Scientist: The target is a two-component system response regulator from an Elusimicrobiota bacterium.

Target sequence: MPVEVLIVEDDPEQARLIQGALGAIGWRCHVAATAADARDQAVGLHPPLVITDIQLPDGNGFDLCRELKGNPALQGIRVIMVTGTYQKDEDRLRAQALGADAYLLKPFHIAELIQIARRLVGA

Starting nanobody sequence: QVQLVESGGGLVQAGGSLRLSCVVSGSVAGDNTLGWYRQAPGKQRELVAAITSGGRTEYVDSVKGRFTISKDNAKKTVYLQMNSLKPEDTADYFCNLEEGVGGFIFVWGQGTQVTVSS

Predicted structure:
Amino acid sequence: MPVEVLIVEDDPEQARLIQGALGAIGWRCHVAATAADARDQAVGLHPPLVITDIQLPDGNGFDLCRELKGNPALQGIRVIMVTGTYQKDEDRLRAQALGADAYLLKPFHIAELIQIARRLVGA
Amino acid sequence: QVQLVESGGGLVQAGGSLRLSCVVSGSVAGDNTLGWYRQAPGKQRELVAAITSGGRTEYVDSVKGRFTISKDNAKKTVYLQMNSLKPEDTADYFCNLEEGVGGFIFVWGQGTQVTVSS
Repeated sequence: MPVEVLIVEDDPEQARLIQGALGAIGWRCHVAATAADARDQAVGLHPPLVITDIQLPDGNGFDLCRELKGNPALQGIRVIMVTGTYQKDEDRLRAQALGADAYLLKPFHIAELIQIARRLVGA
Repeated sequence: QVQLVESGGGLVQAGGSLRLSCVVSGSVAGDNTLGWYRQAPGKQRELVAAITSGGRTEYVDSVKGRFTISKDNAKKTVYLQMNSLKPEDTADYFCNLEEGVGGFIFVWGQGTQVTVSS
């Protein structure tokens, strides 16, 4: 069965780029443009992996990560946080403390994202 | 996959000592940092001490001079020696691994409880 990935990204060009790259390795991607849609899709899909931007139109990825990790129905979900705005060591430590499994700075090479994603889901 | 297993927690009187251990299993990237975090009830998890692959250490101010982080590469184990314990050190203590692989990958243990009574 293909790995299911929820991409939380409000920029459709970025979402397509990530979706294309993960699709090329045989994974199935779903896109949510808002934190609210991401929460709904995560509950419905139980994806092993969520890739979320920190800045979202209806909130932030830190709050989304806390909510996903704190939901016992979603145990085992892996969260990669992606940021261009939150680049301080303190923000990385915050992501870590909130339960994120990885933290990736924009701009990033797609190869870096794939490497991290494979590592987190064991594929 | 990488797994972290903590041990050594328990109940201790103020002024006492404990040594926490964290055994690391699996393949770990060469550029890594091992650390200890703690979380008291109702609070966010905070860094306590970290040690880089190069041996550099960092401590939160409240534990400097009292806690020492170290590692034994042959046993793949990181330690936190906690001396002069205070009731405010009461928390769940979590081992953490941060791997630099272009971005950062974080691995957590399940935690070990430390309770310091007055």

Colleague: All the structures and binding outcomes we discuss are computed predictions, not measurements.

Scientist: Numbering each chain sequentially, binder E99 forms a salt bridge with target R119, and V101 rests against target I116. Could you tell me whether E99N+V101T improves predicted affinity?

Colleague: No, predicted affinity drops sharply, and no reliable binding pose emerges. Asparagine removes the charge and threonine puts a hydroxyl into a hydrophobic contact, so either could be responsible. The starting design remains the parent, the best so far and the one we build on.

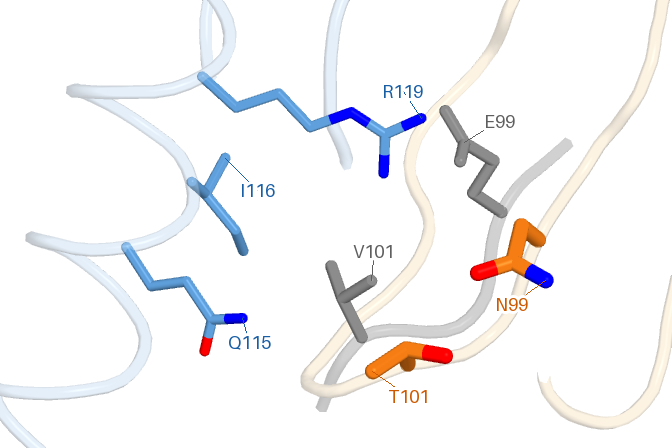
E99N+V101T near target Q115, I116 and R119, with old side chains gray, new ones orange and target residues blue. Each close-up shows one of several predicted models, with close polar atoms joined by dashes; only those that persist from model to model count as bonds in the text.

Scientist: Binder N96 hydrogen-bonds to target Q96. F106 nestles among target R92, Q96 and A100 through Y103, pairing backbones with D101. What does N96T+F106D do to predicted affinity?

Colleague: It lowers it greatly, leaving the binder's placement uncertain. I suspect a small, charged aspartate is a poor substitute for a closely surrounded ring, though this design cannot separate the replacements.

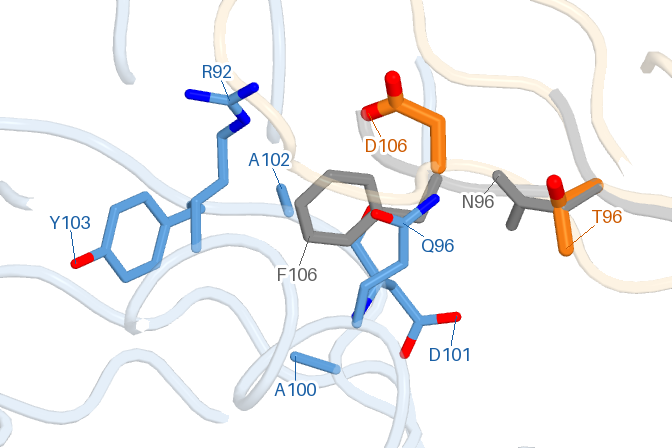
N96T+F106D laid onto the parent's pose, with target R92, Q96 and A100 through Y103.

Scientist: Binder E98 lies against target R92 and forms a salt bridge with it. Say whether E98F hurts or helps binding.

Colleague: It hurts predicted binding badly, and no convincing complex forms. A ring can stack on arginine, but here that apparently cannot replace the attraction between opposite charges.

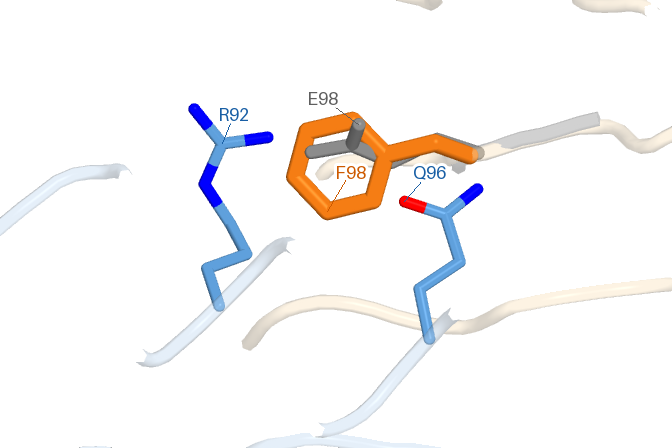
E98F beside target R92 and Q96.

Scientist: Does N96T alone improve affinity? The binder's asparagine both presses against target Q96 and hydrogen-bonds to it.

Colleague: Yes, predicted affinity improves, and this becomes the parent. T96 only grazes target Q96, so the contacts don't explain the gain; perhaps a beta-branched residue suits the binder's strand. It also points to F106D as the trouble in the earlier pair.

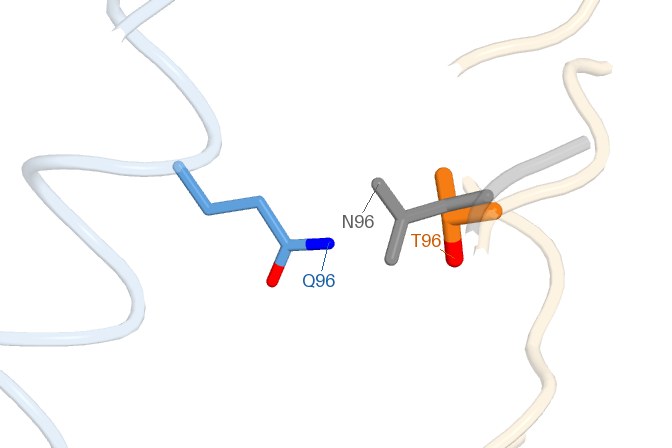
N96T beside target Q96.

Scientist: Binder T96 now brushes target Q96, and G102 skims target L104 and E112. F104 leans on target R92 and pairs backbones with Y103. Tell me what T96H+G102I+F104L does to affinity.

Colleague: It lowers predicted affinity steeply, with no dependable pose. Histidine may crowd its neighbors, isoleucine may restrict the CDR3 loop, or leucine may cover target R92 less well. None can be singled out.

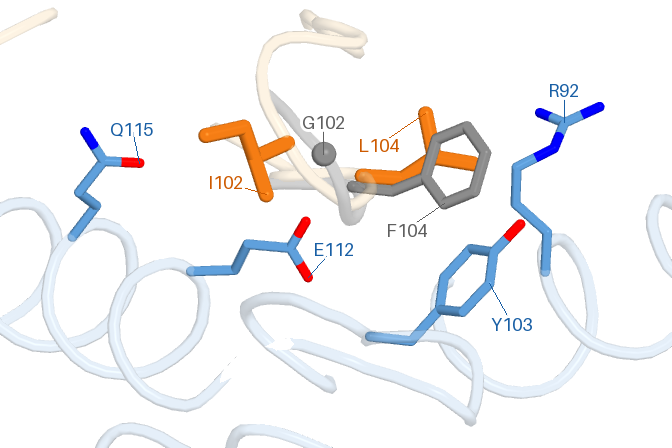
G102I and F104L with target R92, Y103, E112 and Q115.

Scientist: Does E99W+F104I hurt or help? It replaces the binder's salt-bridge partner for target R119 and its ring against target R92.

Colleague: It hurts modelled binding severely, and the binder finds no clear position. The contacts with two target arginines change at once, and tryptophan's bulk probably cannot make up for the lost charge and ring.

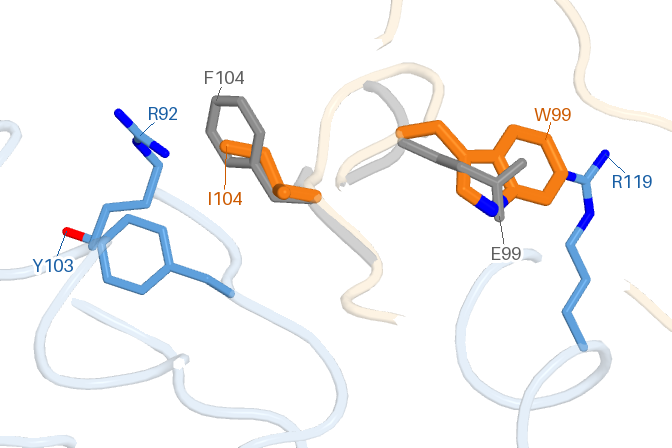
E99W+F104I with target R92, Y103 and R119.

Scientist: Binder L97 lightly touches target Q96, G102 lies at the edge of target L104 and E112, and F106 sits between target Q96 and Y103. Does L97N+G102N+F106V improve affinity?

Colleague: No, computed affinity falls a long way, and the pose is unresolved. Valine is hydrophobic but may be too short to fill the phenylalanine's place. The two asparagines could also disturb the loop.

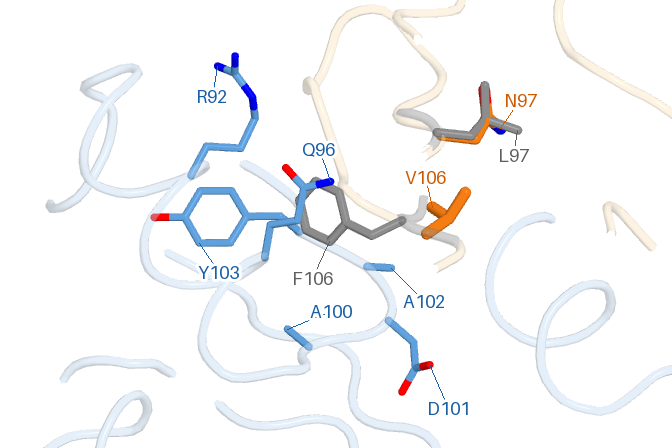
L97N and F106V laid onto the parent's pose, near target R92, Q96 and Y103.

Scientist: Binder V28 in CDR1 and E58 in CDR2 make no lasting contact with the target. What does V28I+E58K do to affinity?

Colleague: It raises predicted affinity, so both join N96T in the parent. Neither new residue holds a target contact either. An effect on loop shape or overall charge is conceivable, but the interface offers no explanation.

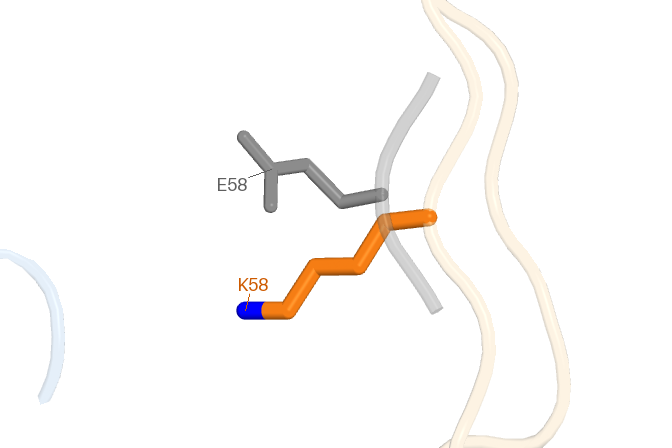
E58K, with no target residue near enough to draw.

Scientist: Say whether F104Q hurts or helps. The binder's ring lies on target R92, while its backbone hydrogen-bonds to that of target Y103.

Colleague: It hurts predicted binding greatly. Yet glutamine keeps both contacts, and binder S27 gains a backbone hydrogen bond to target R119, so the contacts alone don't account for it. In this loop, a polar amide may cover target R92 less effectively than a broad nonpolar ring.

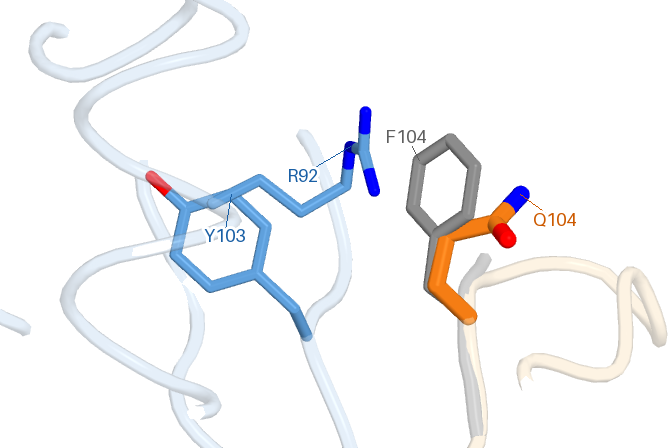
F104Q beside target R92 and Y103.

Scientist: Binder E98 and F104 both meet target R92, and G102 just reaches target E112. Could you tell me whether E98Q+G102Y+F104I improves affinity?

Colleague: No, expected affinity drops heavily, without a trustworthy pose. Glutamine keeps roughly the shape of glutamate but lacks its charge, and the ring at 104 goes too. A weaker hold on target R92 is plausible, though the bulky tyrosine may contribute.

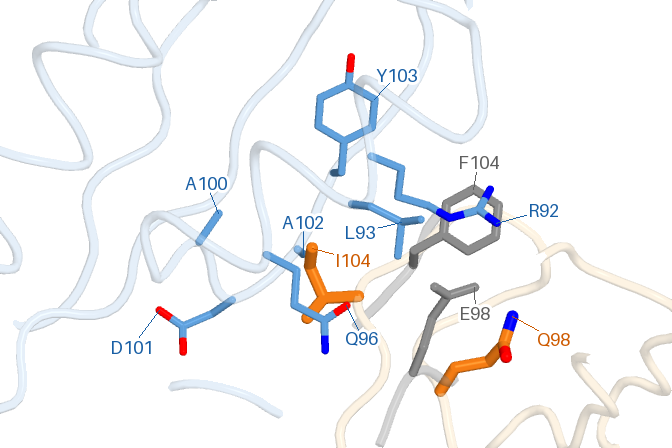
E98Q and F104I with target residues including R92, Q96 and Y103.

Scientist: Binder I105 rests on target I116 and R119, while F106 contacts target R92, Q96 and A100 through Y103. Tell me what I105V+F106N does to affinity.

Colleague: It lowers it drastically in the prediction, and no definite arrangement appears. Shortening one side chain and making the next polar probably removes too much hydrophobic surface from the middle of the interface.

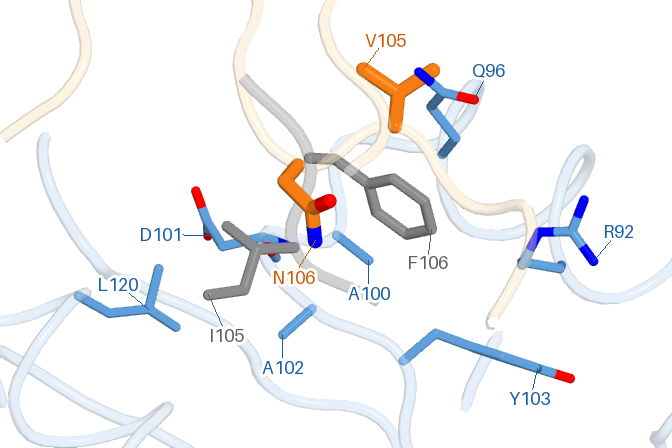
I105V+F106N laid onto the parent's pose, near target Q96, Y103 and L120.

Scientist: Binder G103 makes glancing contact with target Y103, L104 and I116, and F106 has its broad contact and backbone bond to target D101. Does G103N+F106S hurt or help?

Colleague: It hurts predicted binding a great deal, and the binder adopts another pose. There N103 hydrogen-bonds through its backbone to target R92 and also bonds to the backbone of target Y103, while S106 holds on to nothing. The new bonds seem a poor trade for the ring.

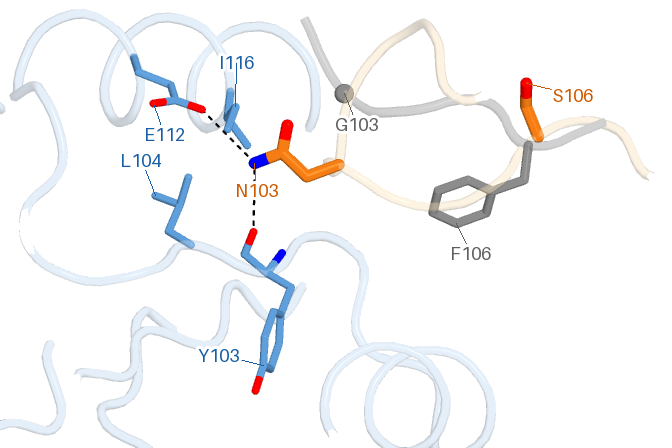
G103N+F106S, with the parent laid onto the new pose, near target Y103, L104, E112 and I116.

Scientist: Does E99P+F106Y improve affinity? Binder E99 pairs with target R119, and F106 fits against target Q96 and the stretch around A102.

Colleague: No, predicted affinity drops sharply, and the pose is in doubt. Tyrosine adds only a hydroxyl, which might lack room or a partner. But proline also removes the salt bridge and constrains the backbone, so this is no clean test of tyrosine.

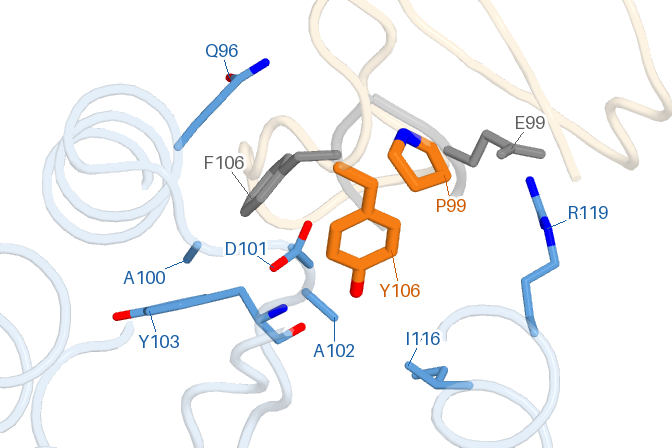
E99P+F106Y laid onto the parent's pose, near target Q96, A102, Y103 and R119.

Scientist: Binder G102 grazes target E112, G103 brushes target Y103, L104 and I116, and F104 covers target R92 while bonding to Y103. What does G102I+G103P+F104S do to affinity?

Colleague: It raises predicted affinity, and all three enter the parent. I102 now lies against target R92, Y103, L104 and L105, and P103 against target L104, E112 and I116. S104 keeps the backbone bond to target Y103. Binder T96 gains a hydrogen bond to target Q96, while F106 loses its packing against target R92.

My reading is that isoleucine takes over covering target R92, making the ring at 104 dispensable, while proline adds nonpolar contact and stiffens the turn. G102I also appears in an earlier design that fares badly, so the credit belongs to the combination.

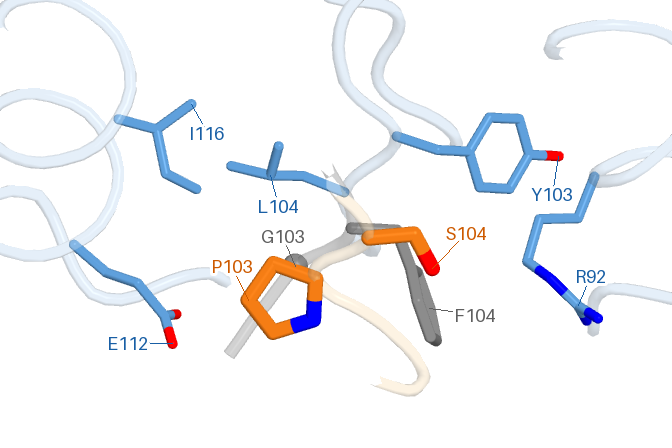
G103P and F104S with target R92, Y103, L104, E112 and I116.

Scientist: Binder G100 has no persistent target contact. Say whether G100R hurts or helps binding.

Colleague: It hurts modelled binding severely, leaving no credible pose. Glycine may permit a backbone bend that the loop needs, or the added positive charge may be unwelcome near target R92.

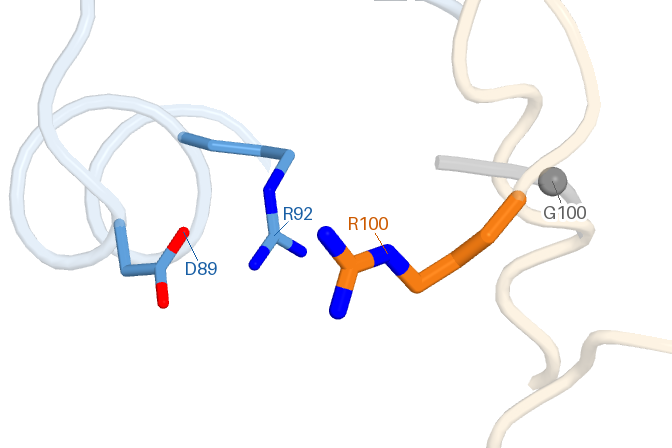
G100R near target D89 and R92.

Scientist: Binder R56 in CDR2, like G100, has no regular partner on the target. Does R56I+G100R improve affinity?

Colleague: No, predicted affinity is far below the parent's, and the placement is again uncertain. Removing one arginine offsets the charge of adding another, yet brings no rescue. That suggests a local problem at binder position 100.

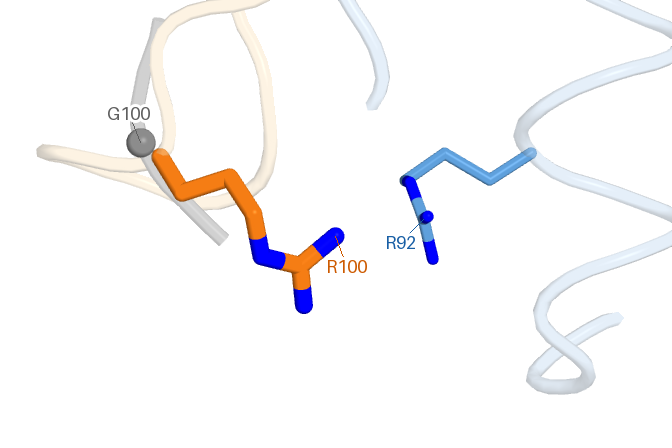
G100R beside target R92.

Scientist: Binder E99 still pairs with target R119, and F106 now contacts target A95, Q96 and A100 through Y103. Tell me what E99D+F106L does to affinity.

Colleague: It lowers computed affinity greatly, with no well-defined complex. Both replacements are conservative, but aspartate has less reach and leucine lacks the flat ring. Exact shape seems to matter at one or both positions.

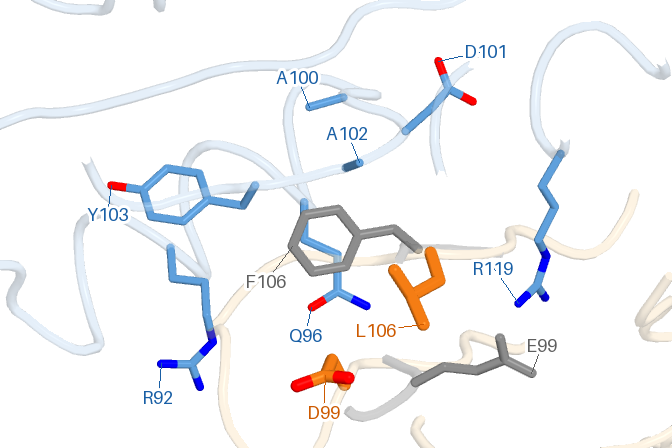
E99D+F106L laid onto the parent's pose, near target Q96, Y103 and R119.

Scientist: Binder L97 only skims target Q96, whereas E99 has its salt bridge to target R119. Does L97I+E99Y hurt or help?

Colleague: It hurts predicted binding, though less drastically, and the parent stays. I97 still skims target Q96. Y99 lies against target R119 and hydrogen-bonds to it, but I102 loses its packing with target L104, and I105 with target R119. Tyrosine may partly substitute for the salt bridge while the nearby fit loosens.

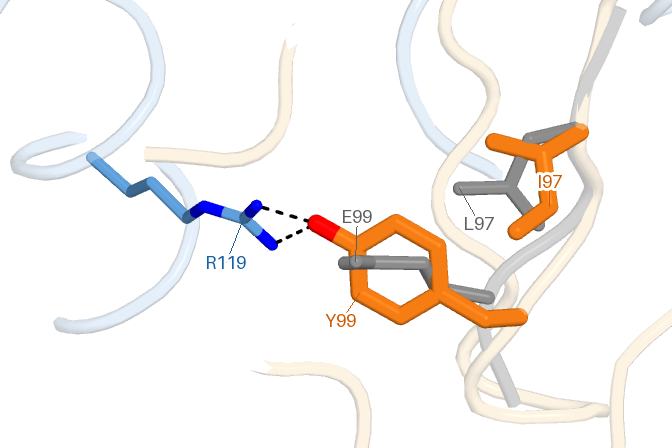
L97I+E99Y with target R119.

Scientist: Which design is best overall?

Colleague: The one carrying V28I+E58K+N96T+G102I+G103P+F104S. It is predicted to bind far better than the start, and its interface is modelled with confidence.

Final sequence: QVQLVESGGGLVQAGGSLRLSCVVSGSIAGDNTLGWYRQAPGKQRELVAAITSGGRTKYVDSVKGRFTISKDNAKKTVYLQMNSLKPEDTADYFCTLEEGVIPSIFVWGQGTQVTVSS

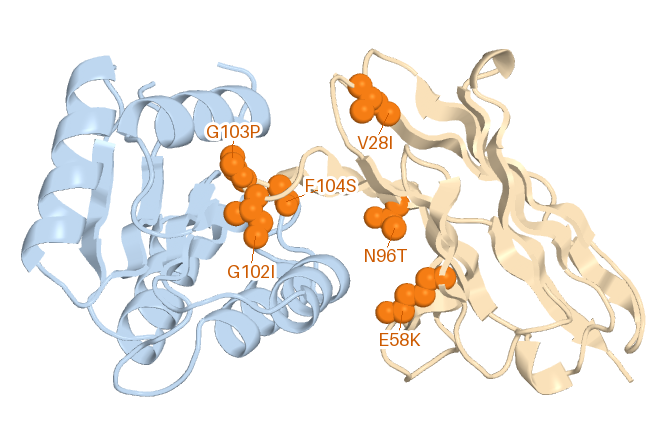
The whole final complex, with the target pale blue, the binder pale orange and side chains that differ from the start as orange spheres.

Scientist: What does this target want from a binder?

Colleague: The predictions favor a CDR3 that runs along the target's strand, with backbone hydrogen bonds from binder 104 to target Y103 and from binder 106 to target D101. Nonpolar side chains surround that pairing: phenylalanine at 106 between the target's helix and strand, isoleucine at 105 on target I116 and R119, and isoleucine and proline at 102 and 103 over target L104, together with serine at 104.

They also favor glutamates at binder 98 and 99, facing target R92 and R119, and threonine at 96, which joins framework W108 in engaging target Q96. Binder I28 and K58 are favored as a pair, for reasons the contacts leave open.

They argue against arginine at binder 100, and against removing the ring at 104 without other nonpolar cover for target R92. Every design that replaces binder E98, E99 or F106 is predicted to bind worse, although E99 never changes alone, so the predictions favor keeping both acids and that ring.